# Nanobody replacements against a DUF982 protein

The target is a DUF982 domain-containing protein from Mesorhizobium sp., possibly a single domain of it: MKVGSFSHPIHVFVGLGFPYEISSVMEACQVLDEWSGSRTSIHAATSAACRSALAGKTDVESARLAFEAFALAQGILAPDALQAGDEQSDRFSVSVN

The starting binder is a 122-residue nanobody: EVQLQASGGGLVQAGGSLRLSCAASGSFLLILGSAWYRQSPGKERELVAKSEGGTTTYADSVKGRFTISNDAAKNTVDLQMNSLKPEDTAVYYCNAIVVVRRRGRVGVEDVWGQGTQVTVSS

Co-folded model of the target and the binder:
Amino acid sequence: MKVGSFSHPIHVFVGLGFPYEISSVMEACQVLDEWSGSRTSIHAATSAACRSALAGKTDVESARLAFEAFALAQGILAPDALQAGDEQSDRFSVSVN
Amino acid sequence: EVQLQASGGGLVQAGGSLRLSCAASGSFLLILGSAWYRQSPGKERELVAKSEGGTTTYADSVKGRFTISNDAAKNTVDLQMNSLKPEDTAVYYCNAIVVVRRRGRVGVEDVWGQGTQVTVSS
């Protein structure tokens, strides 16, 4: 049984630079729980959103968007032509203020 | 762009109550979390209450007296402050972590409202 499956997977560079496919809230939670980078307010808010969705309190799409934004903010979001929101191969850039 | 508007401050006697409100406006996809902070003159800004993932957290000095709540219909986060003490006198700031889309770019922003003064007289 899939718990919290994403509508579209998110590919991220973690560890040795190989992209991993994150296709569920559970997988997103694992990345966030094992995060070795800065644990900022953004990391905390993203973790809370994903845990809430894993617990069934909030919708999965909100958690997916939060994780995608987090990954982009951390510079680990890998390109995914299938995931580019029908705009195909859009590049994302993120400023954290 | 996302803006936060804090309101509801004022002058109140010790033992009284105030309700602060923080309204979010602008274009955003979702709010991941929200908080109230306060700052007294000459001191560091401190967390008062935070709501994220359906969980609330309070500073020890306000626990049991203050309550943070969300109103999704109004896009507001409120802080009910009861049994106010002179030590609660400060400028109160609301804060939110929001996910936005700007011309096809997805990002996350840490947004702050302008402060609202709360003064508690003895």

The site is a helical, alanine-rich surface made of target S41, I42, A44, A45, T46, A48, A49, S52, S62, L65, A66, E68, A69 and L72. Numbering runs sequentially along each chain rather than by an antibody scheme, and every replacement is in the binder. All structures and effects here are computed, from predicted complexes judged at their interface, and none is measured.

## The three CDR loops

Problem: The starting sequence is the initial working design. It has no reliable modelled placement on the target, so its contacts are unknown. What do E52→F in CDR2 and G107→R in CDR3 do?

Solution: Predicted binding is reduced. An aromatic ring and a long positive side chain leave the placement uncertain, and the mutant is dropped.

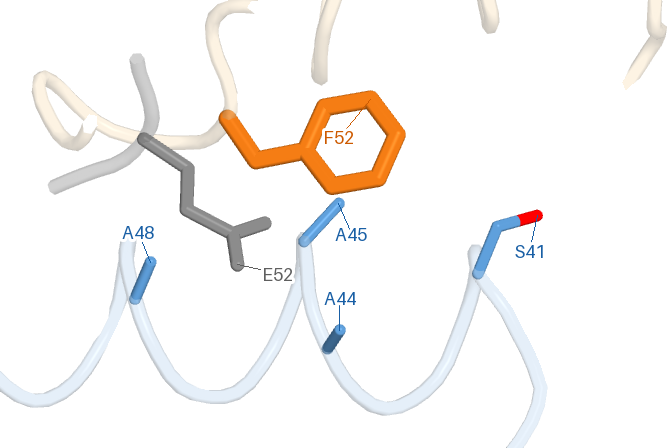
E52→F near target S41, A44, A45 and A48, with the old side chain gray, the new one orange and target residues blue. Here and below, any dashes link polar atoms that lie close in one sampled model; the text counts only contacts that most of the models share.

Problem: E52→G removes a CDR2 side chain, and R105→S shortens one in CDR3. How does losing these two charges affect the design?

Solution: The pair is predicted to be harmful and is not kept. There is still no dependable interface from which to read a cause.

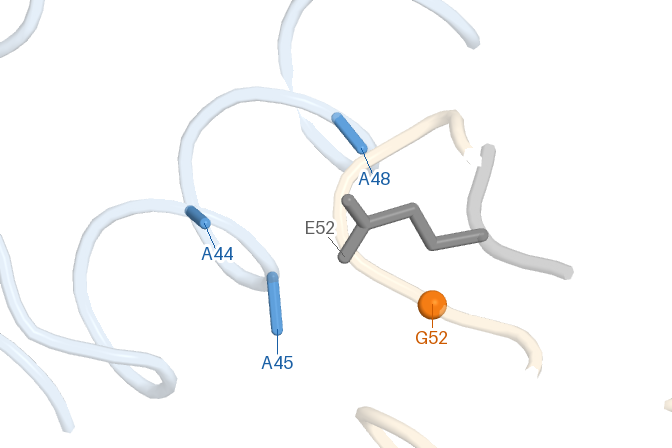
E52→G with target A44, A45 and A48.

Problem: Within CDR3, I97→V trims a methyl group and V99→R adds length and charge. What follows?

Solution: This mutant is a poorer predicted binder and is set aside. Its position on the target is unresolved, so neither replacement can be singled out.

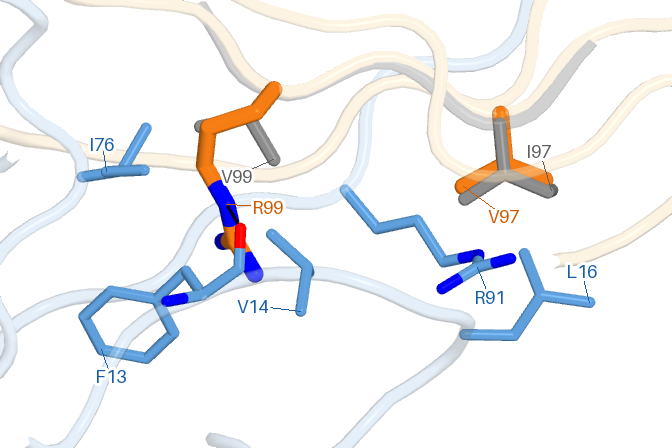
V99→R and I97→V with target F13, V14, L16, I76 and R91, the old binder laid onto the new pose.

Problem: L32→F in CDR1 and V108→M in CDR3 both enlarge a nonpolar side chain. How does the mutant compare?

Solution: It is inferior by the score. The extra hydrophobic bulk brings no trustworthy contacts, and the working design stands.

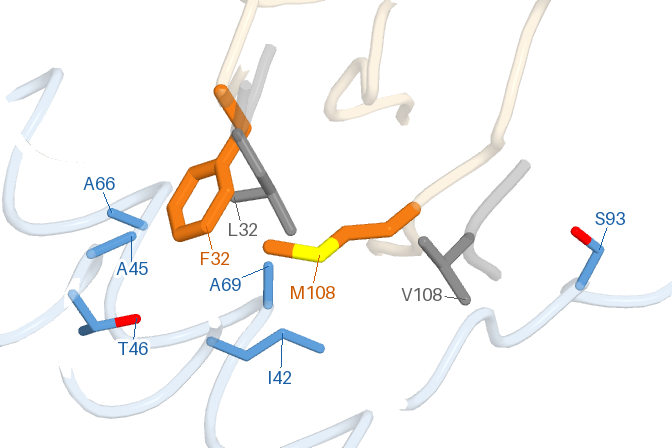
L32→F and V108→M with target I42, A45, T46, A66 and A69, the old binder laid onto the new pose.

Problem: What happens when neighbouring CDR2 positions gain large side chains through E52→Y and G53→L?

Solution: Predicted binding is reduced, and the pair is discarded. The complex remains too uncertain to show why.

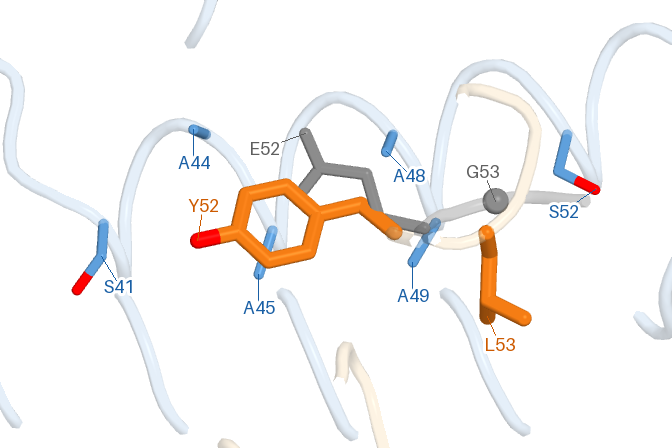
E52→Y and G53→L with target A44, A45, A48, A49 and S52.

Problem: L30→D puts an acid into CDR1, while E52→Q neutralizes one in CDR2. What is the effect of moving the charge?

Solution: The move is predicted to be harmful and is not adopted. Again, no credible binding mode emerges to explain it.

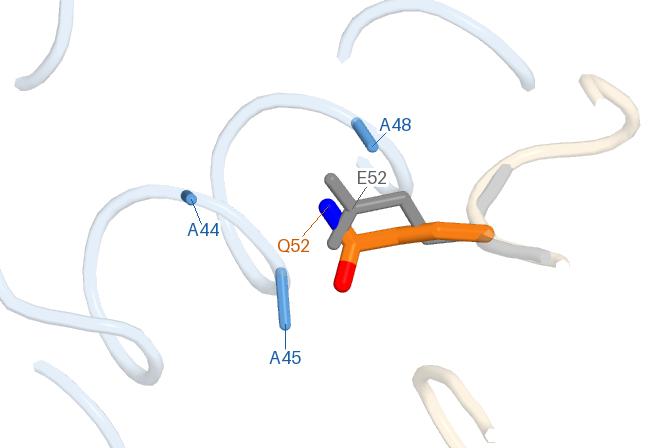
E52→Q with target A44, A45 and A48.

Problem: G53→Y in CDR2 and G104→A in CDR3 each replace a flexible glycine. How does the nanobody respond?

Solution: Predicted binding is essentially unchanged. Removing glycines can stiffen loops, but the placement stays unsettled, and the starting sequence remains the working design.

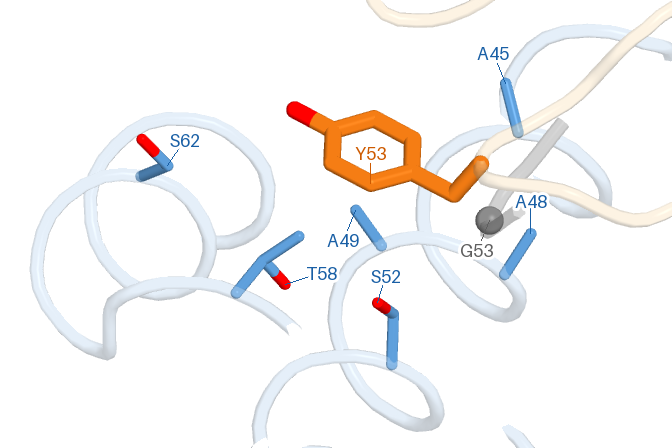
G53→Y with target A45, A48, A49 and S52.

## CDR3 and CDR1 along the helices

Problem: G107→V adds a branched side chain to CDR3, and V108→A shortens the one beside it. Neither old residue has known contacts. What results?

Solution: Predicted binding is greatly improved, and this becomes the working design. The nanobody now has a well-defined position, with A108 resting against target I42 and V107 grazing target A69 and L72. Shifting the bulk by one residue may let the loop lie closer to the helices, though the two replacements share the credit.

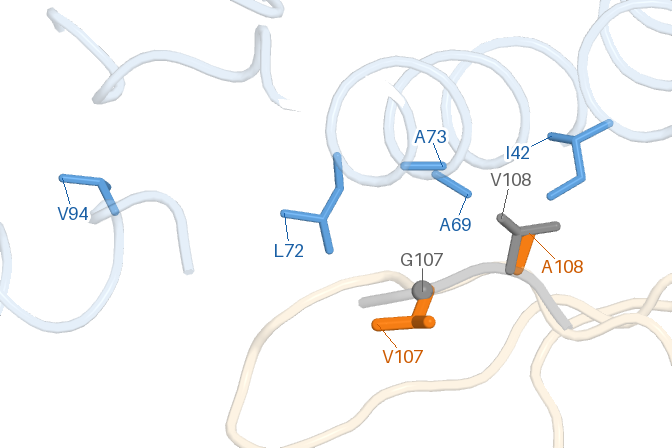
V108→A and G107→V with target I42, A69, L72 and A73.

Problem: In CDR1, L29 lies against target L65, and L30 against target S62 and L65. What do L29→S and L30→V do?

Solution: The mutant is a much poorer predicted binder and is dropped. It no longer docks convincingly. Shortening both leucines, and making one polar, probably strips too much nonpolar cover from target L65.

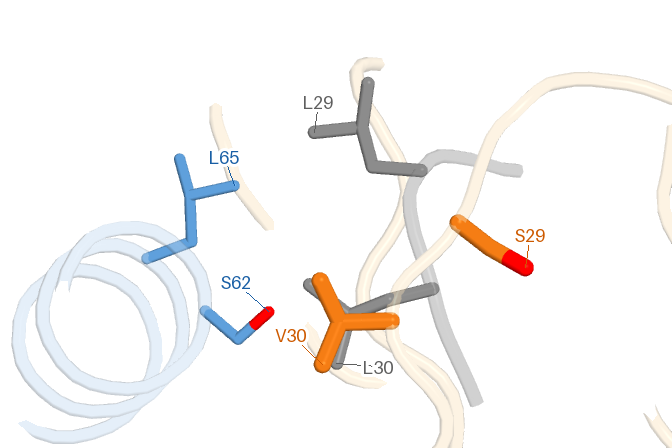
L30→V and L29→S with target S62 and L65.

Problem: In CDR3, V99 meets target A69 and R105 meets target L72. How do V99→M and R105→K fare?

Solution: They are predicted to be very harmful, so the working design stays. The placement becomes unreliable. Methionine may fit less well than compact valine against an alanine, but lysine could also contribute despite keeping the positive charge.

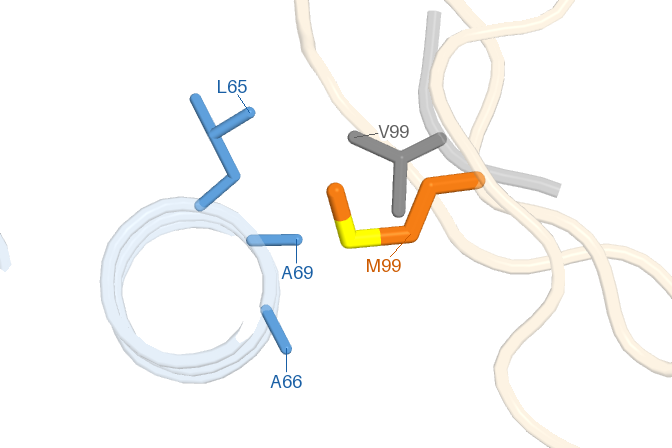
V99→M with target L65, A66 and A69.

Problem: L32 in CDR1 contacts target A45 and A66, and R105 in CDR3 contacts target L72. What comes of L32→I with R105→M?

Solution: Predicted binding is improved, and both replacements are carried forward. I32 keeps the old contacts and adds target A49, while M105 stays on target L72. Elsewhere, binder I97 gains target A45 and binder V99 loses target A69. Isoleucine's branching may suit the alanine patch, and uncharged methionine is a natural partner for leucine, but their effects are not separated.

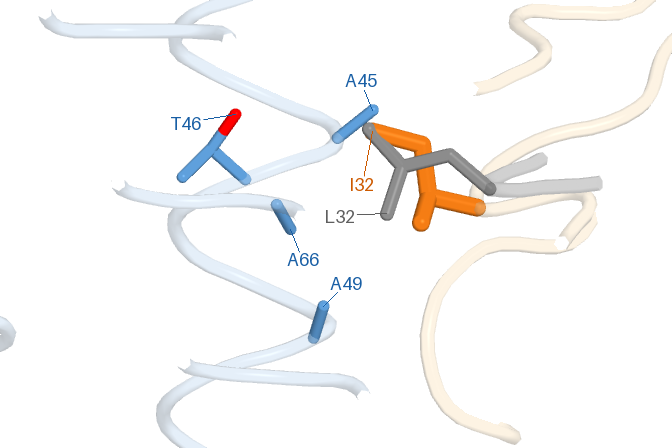
L32→I with target A45, T46, A49 and A66.

Problem: In CDR1, L30 rests on target S62 and L65, while G33 just brushes target A45. What is the effect of L30→V with G33→S?

Solution: This mutant is superior by the score and becomes the working design. V30 touches its two partners only lightly, and S33 still skims target A45, so the contacts do not explain the gain. Since valine is acceptable at 30 here, L29→S looks the likelier cause of the earlier loss, although the surrounding sequence differs.

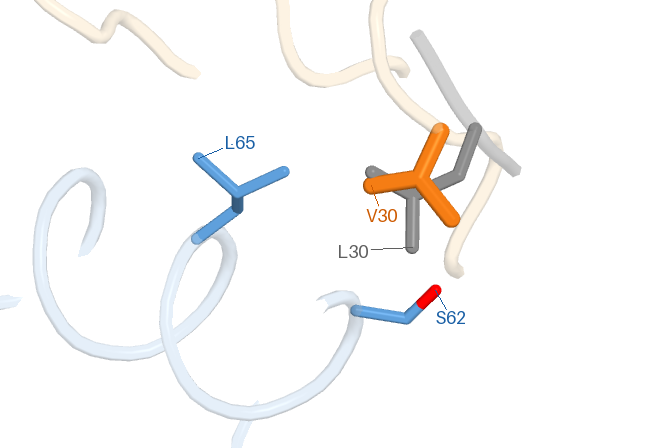
L30→V with target S62 and L65.

Problem: In CDR3, V99 now contacts target L65 and A69, and V106 contacts target L65, E68 and A69. What happens with V99→W and V106→L?

Solution: Predicted binding is sharply reduced, and the mutant is rejected. No reliable interface survives. Both valines lie on the same stretch of helix, where larger side chains plausibly push the loop away.

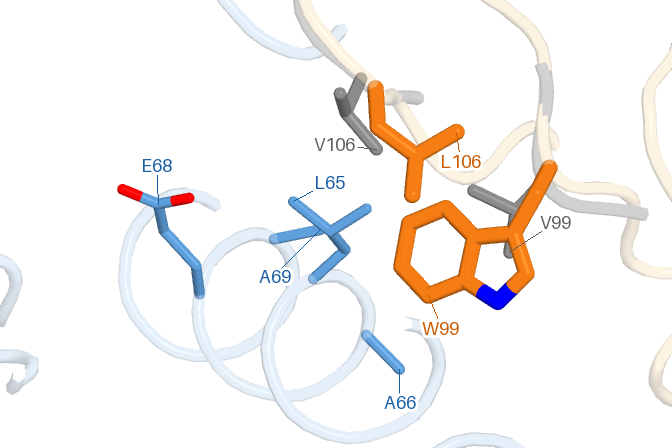
V106→L and V99→W with target L65, A66, E68 and A69.

Problem: With V99 on target L65 and A69, and A108 on target I42, what do V99→A and A108→S do to the CDR3 interface?

Solution: The result is far inferior by the score and is not kept. The docking again turns uncertain. Alanine may leave a gap at 99, and serine may bring an unpartnered hydroxyl against target I42. Either could account for the loss.

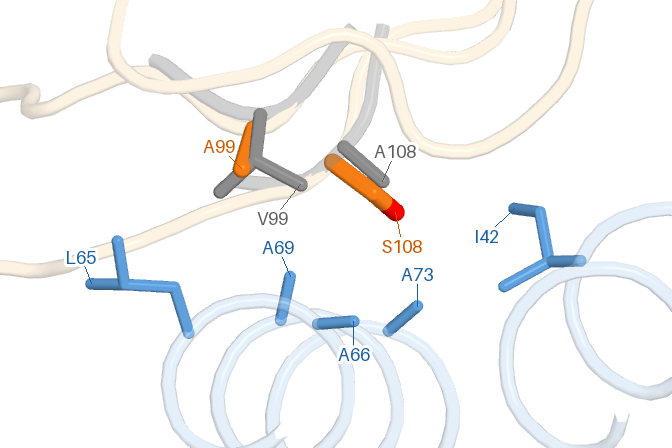
A108→S and V99→A with target I42, L65, A66 and A69.

## CDR2, CDR1 and the alanine patch

Problem: L29 in CDR1 touches target L65, and E52 in CDR2 lies across target A45 and A48. How do L29→G and E52→D compare with the working design?

Solution: They give a much poorer predicted binder, with no dependable placement, and are dropped. Glycine removes the side chain that covers target L65. Aspartate keeps the charge but has less hydrocarbon to lay on the alanines, so both may contribute.

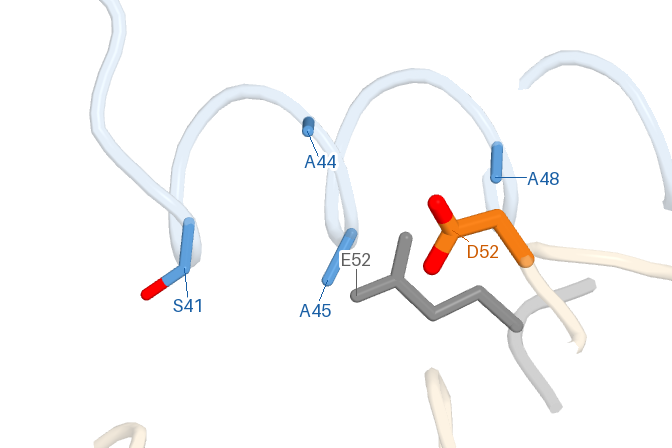
E52→D with target S41, A44, A45 and A48.

Problem: Beside E52 and its contacts with target A45 and A48, G53 lightly touches target A48 and S52. What follows from E52→W and G53→L?

Solution: The pair is predicted to be strongly harmful and is discarded. The model loses its clear binding mode, perhaps because this shallow helical face has no pocket for so much bulk.

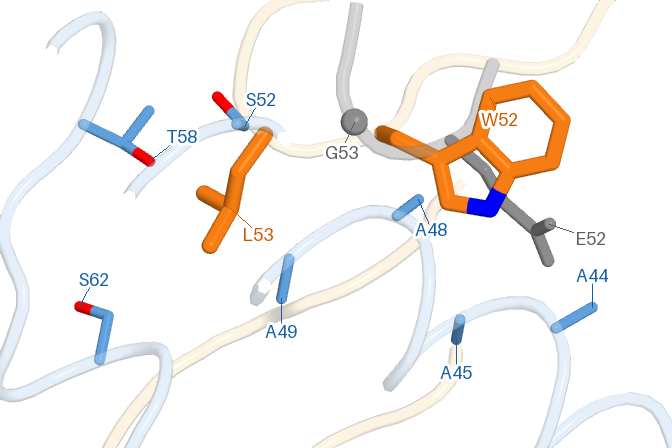
G53→L and E52→W with target A44, A45, A48, A49 and S52.

Problem: The same CDR2 residues, facing target A45, A48 and S52, now undergo E52→V and G53→S. What is the outcome?

Solution: Predicted binding is greatly reduced, and the working design stays. Yet V52 retains target A45 and A48, while S53 sits against target A48 and hydrogen-bonds to the backbone of target A49. These contacts do not explain the loss, and they show that an added hydrogen bond need not mean a better prediction.

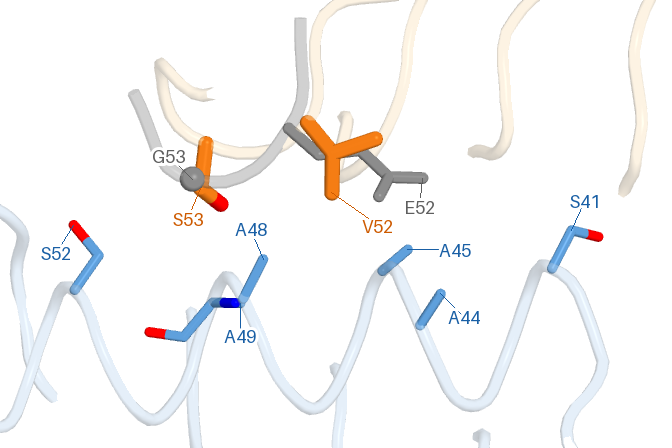
E52→V and G53→S with target A45, A48, A49 and S52.

Problem: I32 in CDR1 currently contacts target A45 and A66, and V107 in CDR3 grazes target A69 and L72. What do I32→R and V107→I do?

Solution: This mutant is a far poorer predicted binder and is not retained. Its placement cannot be trusted. Arginine's length and charge among the alanines are the likelier problem, though the extra carbon at 107 is not tested alone.

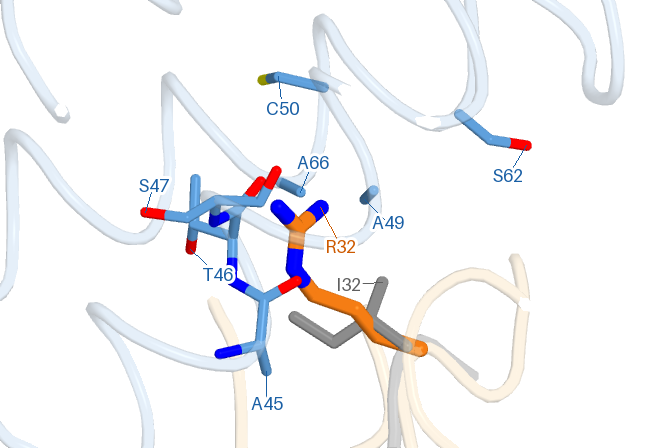
I32→R with target A45, T46, A49 and A66, the mutant laid onto the earlier design's pose.

## What this target wants from a binder

The best design overall carries L30→V, L32→I, G33→S, R105→M, G107→V and V108→A. It is a far better predicted binder than the start, with a confidently modelled interface.

Its sequence is: EVQLQASGGGLVQAGGSLRLSCAASGSFLVIISSAWYRQSPGKERELVAKSEGGTTTYADSVKGRFTISNDAAKNTVDLQMNSLKPEDTAVYYCNAIVVVRRRGMVVAEDVWGQGTQVTVSS

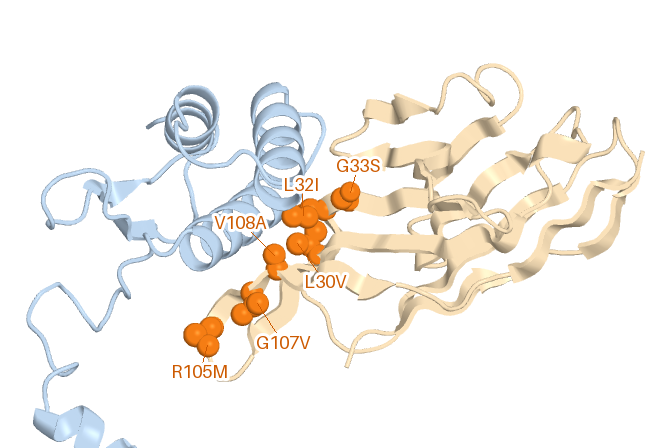
The final complex, with the target pale blue, the binder pale orange and side chains that differ from the start as orange spheres.

The predictions favor closely fitted, mostly nonpolar side chains laid along the helices. In CDR1, they favor leucine at 29 against target L65 and isoleucine at 32 against target A45 and A66. In CDR2, the original E52 lies on target A45 and A48, and no mutant replacing it or G53 scores better.

CDR3 supplies the rest. I97 meets target S41, compact V99 and V106 share target L65 and A69, and V106 also reaches target E68. Uncharged M105 covers target L72. Small A108 fits against target I42 and, together with V107, accompanies the largest predicted gain.

The predictions argue against shrinking L29, putting charge at 32, adding bulk at 52 and 53 together or at 106, making 108 polar, and moving 99 to either a larger or a smaller residue. Because every mutant carries two replacements, these preferences for individual positions remain inferences.